The target is a Thioesterase putative domain-containing protein from Verrucomicrobiota.

Target sequence: MDLPLKRVEEFLHTRIPLSKAINCQVIEATDKSLKISVPKFANTVMDEGFSDLSGLNLCNLASWAFLQVSLQRLNYKPFTTLSQANYSKKREVDSNSPTISATCSLPPDKEWQQFLRMLSRKARATVTLETVLSDELGDTSKLTCEYDTRDLDPA

Starting minibinder sequence: MRTIRIRPKDPDSLPDLFFFLVLGGIPEFEEAIITRLNDDDDDDTLKYKVEYKYKGKTYTLLREITN

Predicted complex (target, then binder):
Amino acid sequence: MDLPLKRVEEFLHTRIPLSKAINCQVIEATDKSLKISVPKFANTVMDEGFSDLSGLNLCNLASWAFLQVSLQRLNYKPFTTLSQANYSKKREVDSNSPTISATCSLPPDKEWQQFLRMLSRKARATVTLETVLSDELGDTSKLTCEYDTRDLDPA
Amino acid sequence: MRTIRIRPKDPDSLPDLFFFLVLGGIPEFEEAIITRLNDDDDDDTLKYKVEYKYKGKTYTLLREITN
Repeated sequence: MDLPLKRVEEFLHTRIPLSKAINCQVIEATDKSLKISVPKFANTVMDEGFSDLSGLNLCNLASWAFLQVSLQRLNYKPFTTLSQANYSKKREVDSNSPTISATCSLPPDKEWQQFLRMLSRKARATVTLETVLSDELGDTSKLTCEYDTRDLDPA
Repeated sequence: MRTIRIRPKDPDSLPDLFFFLVLGGIPEFEEAIITRLNDDDDDDTLKYKVEYKYKGKTYTLLREITN
């Protein structure tokens, strides 16, 4: 269901101090998705628009945060390492959009349950998460992240 | 190369050291693929191959993140 946005945001800012420096806010957090946003002007260089690097970074923050929060809610102590990421841009971020958002969604249930079973049995498993970058006009880019995940406190 | 510092209170909870360091200096790209090269938890170093496409050309570089 819904999670306390301020607590999730504090977790993110504490673990990844750079997320605080770019004014990243958690605007949605449920057991099925996590959405974060940044103000566009805080993430541009003087003469440049919102960079592709910033978009990729925002998507990764959403993916990482979703995975961490979801597993901690299930009483795991997750340690995650990115094993692969694939970023693709559909279009440039609109110049008039005041905020940019990244939304990570729960993978298909079969894949998610298989991941959890393996994590519980072997204390280590791999999962792939998809995050979509959006502006006020819709989706602009996508990031797919594969995480190698360990449970540091298996039962 | 930039290093993300681990907060002393939780040495067992190493966060994924990704993006602000791995792709630093590459501001524009149509696609990017980031692949971890080292197996695992043998050391405190994560090694990545970064492949990106910009204006129809593919570029490759290697990055390391250390604790």

All structures here are computer models, and every effect on binding is predicted from them rather than measured.

## Mutant 1

Binder Ala32 pairs its backbone with target Tyr87, while binder Tyr54 has no steady contact. Would you expect A32V+Y54S to destabilise the complex?

Result: No, the complex is predicted to be stabilised. Val32 keeps the pairing and adds side-chain packing against target Tyr87, which may explain the gain. This mutant becomes the template, the best design so far and the basis for further swaps.

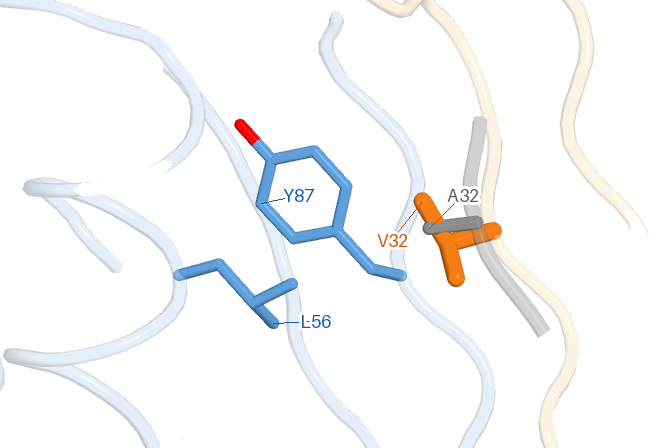
A32V beside target Leu56 and Tyr87, with the old side chain gray, the new one orange and target residues blue. Only one of the repeated predictions is pictured each time, with dashes for its possible hydrogen bonds; some don't hold up in repeat predictions, and the text doesn't count them.

## Mutant 2

Binder Phe20 touches target Leu18, Leu53 and Asn57, loop residue Phe29 nestles among target Asp52, Leu53, Leu56 and Tyr87, and binder Glu30 pairs backbones with target Lys89. Would F20N+F29R+E30W give a stronger or weaker binder?

Result: Far weaker, by prediction. The mutant cannot be placed reliably on the target, possibly because polar side chains replace both rings covering the target's leucines.

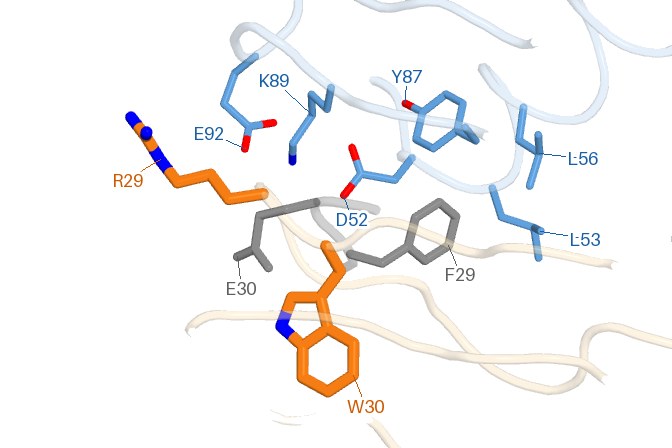
F29R and E30W laid onto the template's pose, with target Asp52, Leu53, Leu56, Tyr87 and Lys89.

## Mutant 3

Binder Asp16 touches target Ile16, a helical turn from binder Phe20. On the pairing strand, Val32 meets target Tyr87 and binder Thr35 grazes target Ser83 and Gln84. Claim: D16F+F20S+V32W+T35L and the template bind about equally. True or false?

Result: False; predicted binding is much worse. Binder Phe16 and Trp32 find new packing, but the backbone bonds from binder Phe29 and Glu30 to target Asp52 and Lys89 disappear. Added bulk may disturb the strand's alignment.

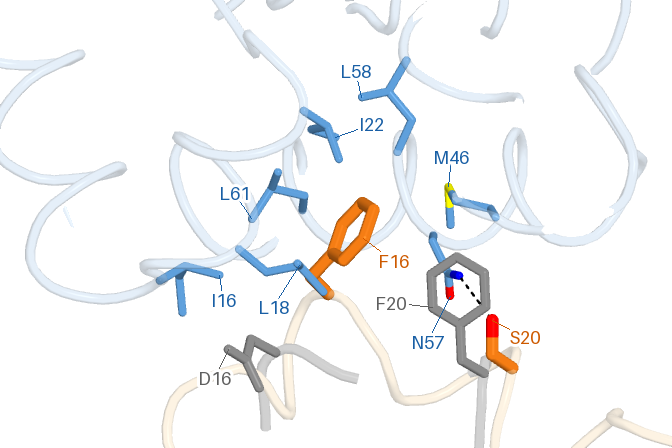
D16F and F20S with target Ile16, Leu18, Ile22, Asn57 and Leu61.

## Mutant 4

Binder Phe19 lies against target Leu56 and Asn60, while binder Asp16, Phe20 and Phe29 cover target Ile16, Leu18 and Leu53. Would you expect D16I+F19Y+F20D+F29W to destabilise the complex?

Result: Yes, a large loss of stability is predicted. Although binder Ile16 packs widely, neither Asp20 nor Trp29 covers target Leu53, and binder Val32 loses its packing with target Tyr87. The larger aromatics may fit less well than phenylalanine.

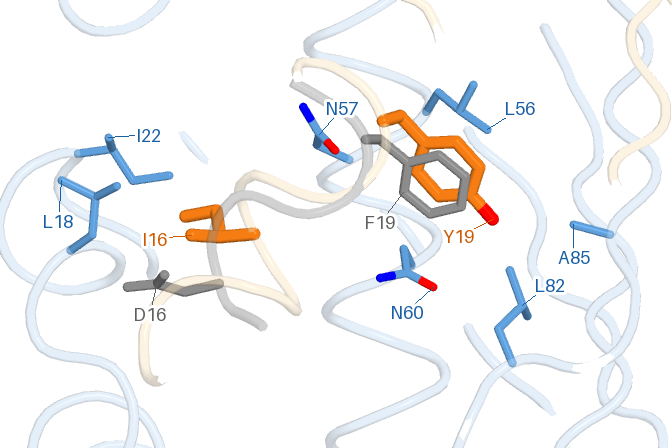
F19Y and D16I with target Leu18, Leu56, Asn57, Asn60 and Ala85.

## Mutant 5

Binder Glu28 only brushes target Asp52, binder Glu31 skims target Tyr87 and Ser88, and binder Asp43 has no lasting contact. Would you call E28Q+E31G+D43N a stronger or weaker binder?

Result: Neither; predicted binding is comparable, so the template stays. The new residues engage the target as little as the old ones, suggesting that these acidic side chains contribute little here.

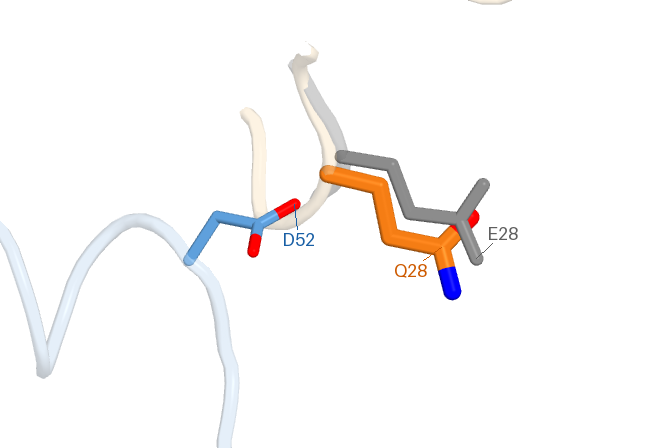
E28Q beside target Asp52.

## Mutant 6

Binder Asp12 touches target Phe79, while binder Leu14 has no steady partner. On the binder's strand, Ile33 makes only glancing contact and Ile34 pairs with target Ala85. Claim: D12V+L14F+I33M+I34Y binds about as well as the template. True or false?

Result: False; computed binding is far worse. Tyr34 reaches target Leu56, while binder Phe19 loses target Leu56 and Asn60, so the two rings may compete for space. Contact with target Phe79 also goes.

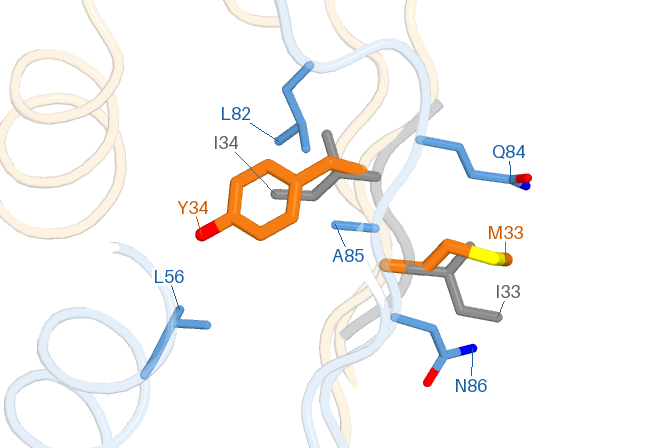
I34Y and I33M with target Leu56, Leu82, Gln84, Ala85 and Asn86.

## Mutant 7

Binder Phe29 bridges the target's Asp52–Leu56 helical stretch and its strand residue Tyr87, whereas binder Leu14 holds no contact. Would you expect L14F+F29Q to destabilise the complex?

Result: Yes, severe destabilisation is predicted, and no dependable binding arrangement emerges. Glutamine probably cannot replace the ring's hydrophobic surface, although L14F may share the blame.

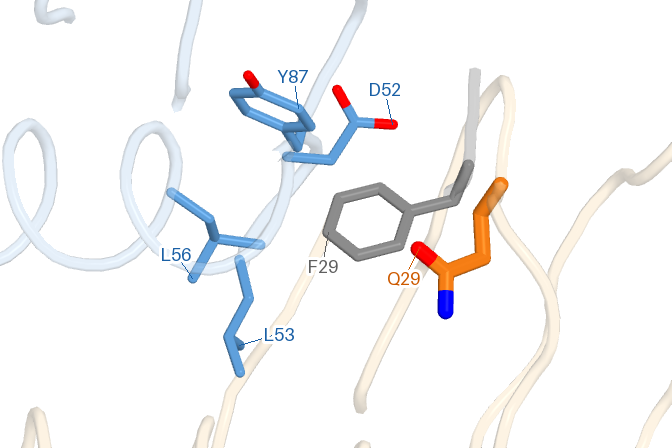
F29Q laid onto the template's pose, with target Asp52, Leu53, Leu56 and Tyr87.

## Mutant 8

Binder Asp10 forms a salt bridge with target Arg15, binder Phe19 covers target Leu56 and Asn60, and binder Glu30 pairs with target Lys89. Would D10S+F19Y+E30G make a stronger or weaker binder?

Result: Weaker, in the prediction. Gly30 preserves the backbone pairing, but Ser10 and Tyr19 hold no steady contacts, and Phe20 loses its packing. Tyrosine's hydroxyl may be hard to accommodate where phenylalanine sat.

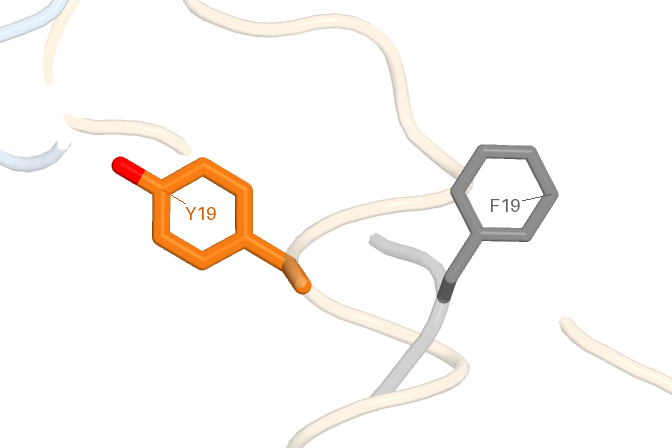
F19Y with the old binder laid onto the new pose and no target residue close enough to draw.

## Mutant 9

Binder Asp10 bridges to target Arg15, binder Phe20 covers target Leu18, Leu53 and Asn57, and binder Glu28 grazes target Asp52. Claim: D10E+F20S+E28K and the template bind about equally. True or false?

Result: True, predicted binding is about equal, and the template is kept. Ser20 hydrogen-bonds to target Asn57, and binder Lys28 forms a salt bridge with target Glu92. These may offset the lost ring packing and the lost bridge to target Arg15.

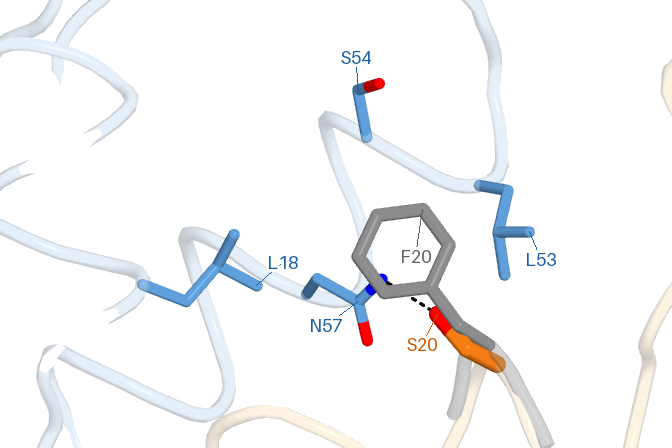
F20S with target Leu18, Leu53, Ser54 and Asn57.

## Mutant 10

Binder Phe20 still rests on target Leu18, Leu53 and Asn57, while binder Glu30 and Ile34 pair backbones with target Lys89 and Ala85. Would you expect F20S+E30D+I34V to destabilise the complex?

Result: No, the modelled complex is more stable, and this becomes the template. Ser20 hydrogen-bonds to target Asn57, binder Asp30 adds a salt bridge to target Lys89, and binder Val34 adds a backbone hydrogen bond to target Gln84. Shorter side chains may let the strand settle more snugly, though no swap is tested alone.

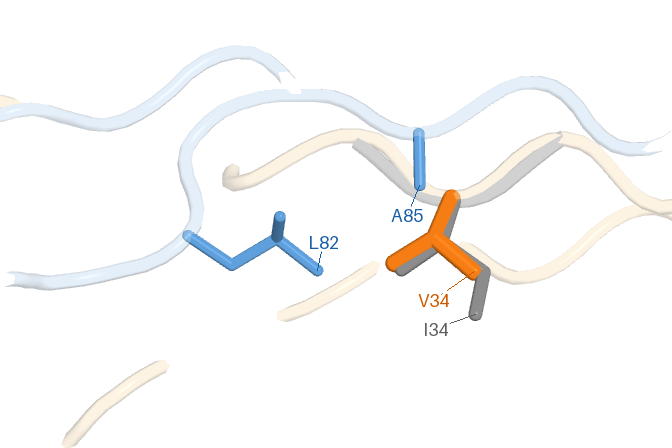
I34V with target Leu82 and Ala85.

## Mutant 11

Binder Phe18 leans on target Leu82, and binder Val34 bonds through its backbone to target Gln84 and Ala85. Would you call F18M+V34S a stronger or weaker binder?

Result: Much weaker, as computed, with no trustworthy placement on the target. Serine is more polar than valine and favors strands less, and methionine lacks a rigid ring, so either could loosen this region.

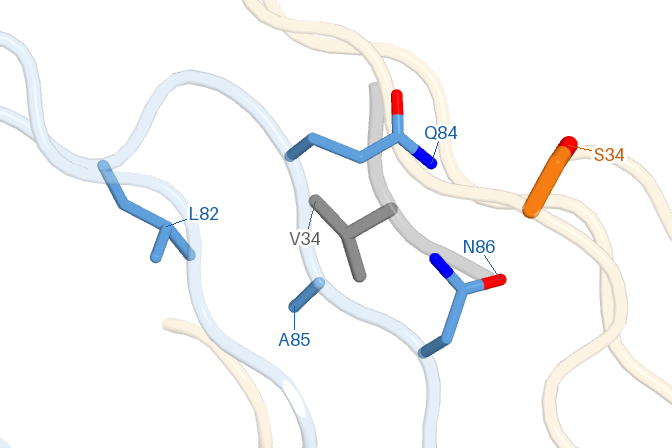
V34S laid onto the template's pose, with target Leu82, Gln84, Ala85 and Asn86.

## Mutant 12

Binder Phe19 contacts target Leu56, Asn60 and Ala85, and binder Leu23 skims target Leu53 and Leu56. Binder Glu28 sits near the like-charged target Asp52 and Glu92, while binder Asp30 bridges to target Lys89. Claim: F19M+L23F+E28S+D30L binds about as well as the template. True or false?

Result: False; modelled binding is far worse. The binder shifts, Met19 moves to target Leu18 and Asn57, and binder Phe23 finds no steady partner. Losing both the Phe19 anchor and the Asp30 salt bridge is a plausible cause.

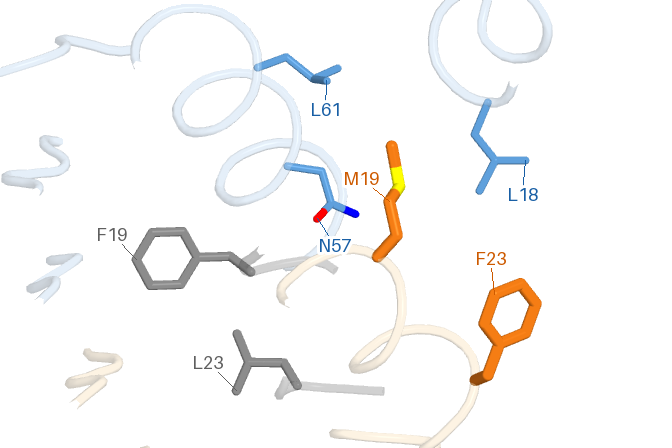
F19M and L23F, with the old binder laid onto the new pose, beside target Leu18, Asn57 and Leu61.

## Mutant 13

Binder Asp16 touches target Ile16 and Leu18, binder Leu17 has no regular partner, and binder Glu28 faces target Asp52 and Glu92. Would you expect D16I+L17D+E28K to destabilise the complex?

Result: No, predicted stability stays about the same, and the template stands. Lys28 bridges to both target acids, but binder Ile16 makes no steady contact, and Phe18 takes over Phe19's partners. Gains and losses may cancel.

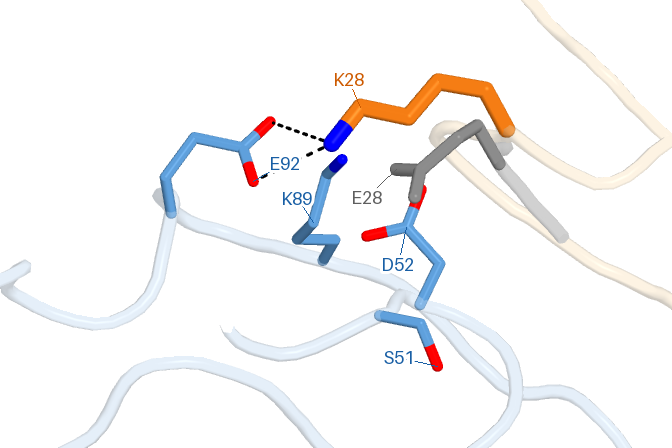
E28K with target Ser51, Asp52, Lys89 and Glu92.

## Mutant 14

Binder Asp16 meets target Ile16 and Leu18, binder Leu23 brushes target Leu53 and Leu56, and binder Val32 rests on target Tyr87. Would D16P+L23F+V32A give a stronger or weaker binder?

Result: Weaker, by prediction. All three new residues pack against the target, yet backbone hydrogen bonds from binder Pro27 and Val34 to target Leu53 and Gln84 vanish. These contacts do not clearly explain the decline.

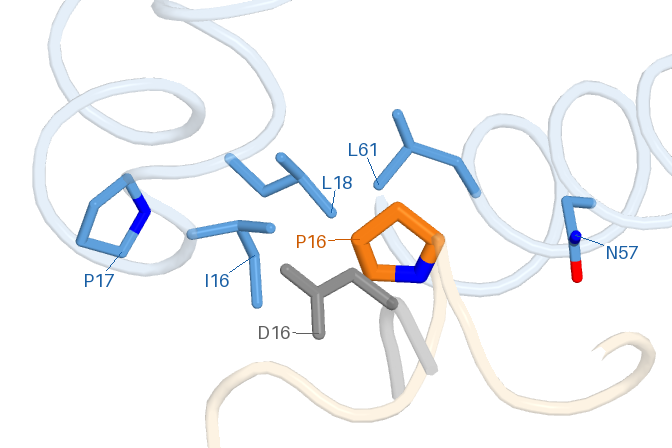
D16P with target Ile16, Pro17, Leu18, Asn57 and Leu61.

## Mutant 15

Binder Phe19 and Phe29 both press on target Leu56, and the latter also on target Tyr87. Binder Asp40 sits in a loop without steady contact. Claim: F19M+F29L+D40Y and the template bind about equally. True or false?

Result: False; the mutant is predicted to bind worse. Met19 and Leu29 both leave target Leu56, and binder Leu29 misses target Tyr87. Binder Tyr40 gains target Phe79, Thr81 and Arg150, apparently too little to make up for the missing rings.

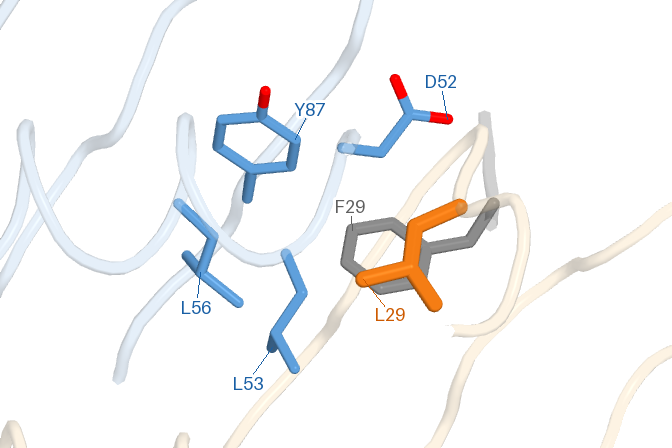
F29L with target Asp52, Leu53, Leu56 and Tyr87.

## Mutant 16

Binder Asp16 contacts target Ile16 and Leu18, binder Glu28 lies near target Asp52 and Glu92, and binder Val34 bonds to target Gln84 and Ala85. Would you expect D16N+E28P+V34I to destabilise the complex?

Result: Yes, lower stability is predicted. Asn16 keeps the old contacts, but binder Pro27 loses its backbone bonds to target Asp52 and Leu53, and binder Ile34 lacks the bond to target Gln84. A second consecutive proline may distort the loop.

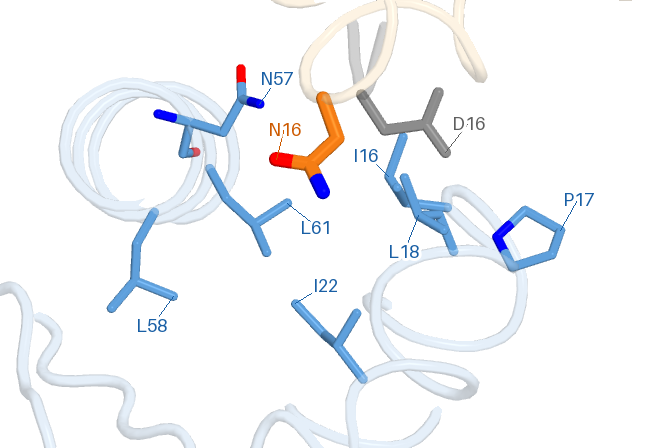
D16N with target Ile16, Leu18, Asn57 and Leu61.

## Mutant 17

Binder Asp16 lies on target Ile16 and Leu18, and binder Glu28 neighbours target Asp52 and Glu92. Binder Ile33 skims target Gln84 to Asn86, and binder Arg63 has no steady contact. Would you call D16I+E28K+I33N+R63Y a stronger or weaker binder?

Result: Stronger, as modelled, making it the new template. Binder Ile16 packs against target Ile16, Leu61 and Trp64, binder Lys28 bridges to target Glu92, and binder Asn33 hydrogen-bonds to target Asn86. Binder Tyr63 stays uninvolved. D16I and E28K brought no net gain alongside L17D, so any benefit seems to depend on the accompanying swaps.

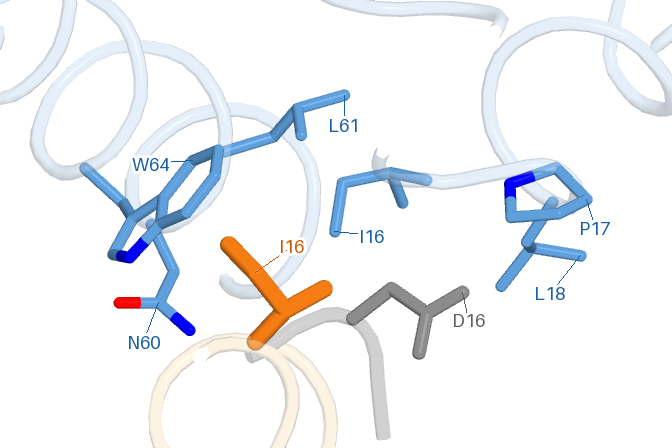
D16I with target Ile16, Leu18, Asn60, Leu61 and Trp64.

## Mutant 18

Binder Ser13 has no steady partner, binder Pro15 rests on target Trp64, and binder Val34 pairs and packs with target Ala85. Claim: S13V+P15R+V34L binds about as well as the template. True or false?

Result: False; predicted binding is worse. Binder Arg15 trades target Trp64 for Thr80, binder Leu34 packs against target Gln84 instead of Ala85, and binder Phe18 and Tyr48 lose their packing with target Leu82. The hydrophobic fit probably suffers.

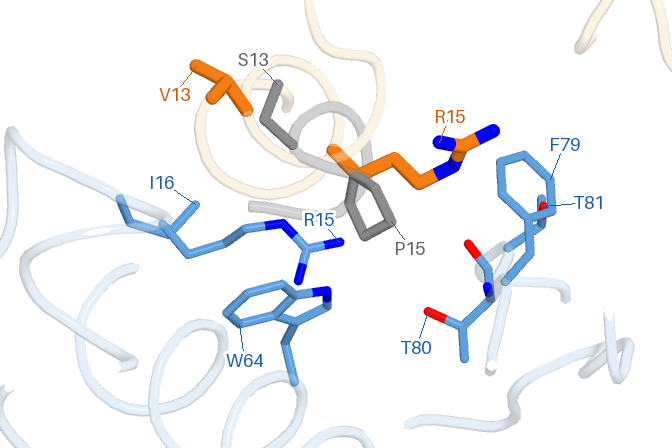
P15R and S13V with target Arg15, Ile16, Trp64, Phe79 and Thr80.

## What this target wants

The best design is mutant 17, predicted to bind far better than the start. It carries D16I+F20S+E28K+E30D+A32V+I33N+I34V+Y54S+R63Y.

Final sequence: MRTIRIRPKDPDSLPILFFSLVLGGIPKFDEVNVTRLNDDDDDDTLKYKVEYKSKGKTYTLLYEITN

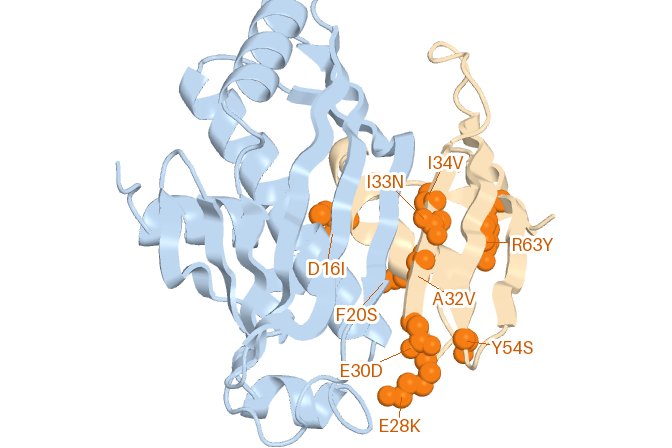
The whole final complex, with the target pale blue, the binder pale orange and side chains that differ from the start as orange spheres.

The predictions favor a binder strand whose positions 30, 32, 34 and 36 pair backbones with target Lys89, Tyr87, Ala85 and Ser83. Compact valines suit 32 and 34. Phenylalanines at binder 19 and 29 cover target Leu56, and every mutant replacing either fares worse. Binder Pro15, Ile16 and Phe18 extend the hydrophobic contact over target Leu61, Trp64 and Leu82.

Around this core, the predictions favor matched polar partners: binder Ser20 and Asn33 for target Asn57 and Asn86, and binder Lys28, Asp30, Arg36 and Asp41 for target Glu92, Lys89, Asp148 and Arg150, respectively.

They disfavor mutants with large aromatics at binder 23, 32 or 34, serine at 34, or proline at 16 or 28. Because the swaps come in groups, these preferences are inferences, but extra packing repeatedly fails to help when existing anchors or backbone bonds are lost.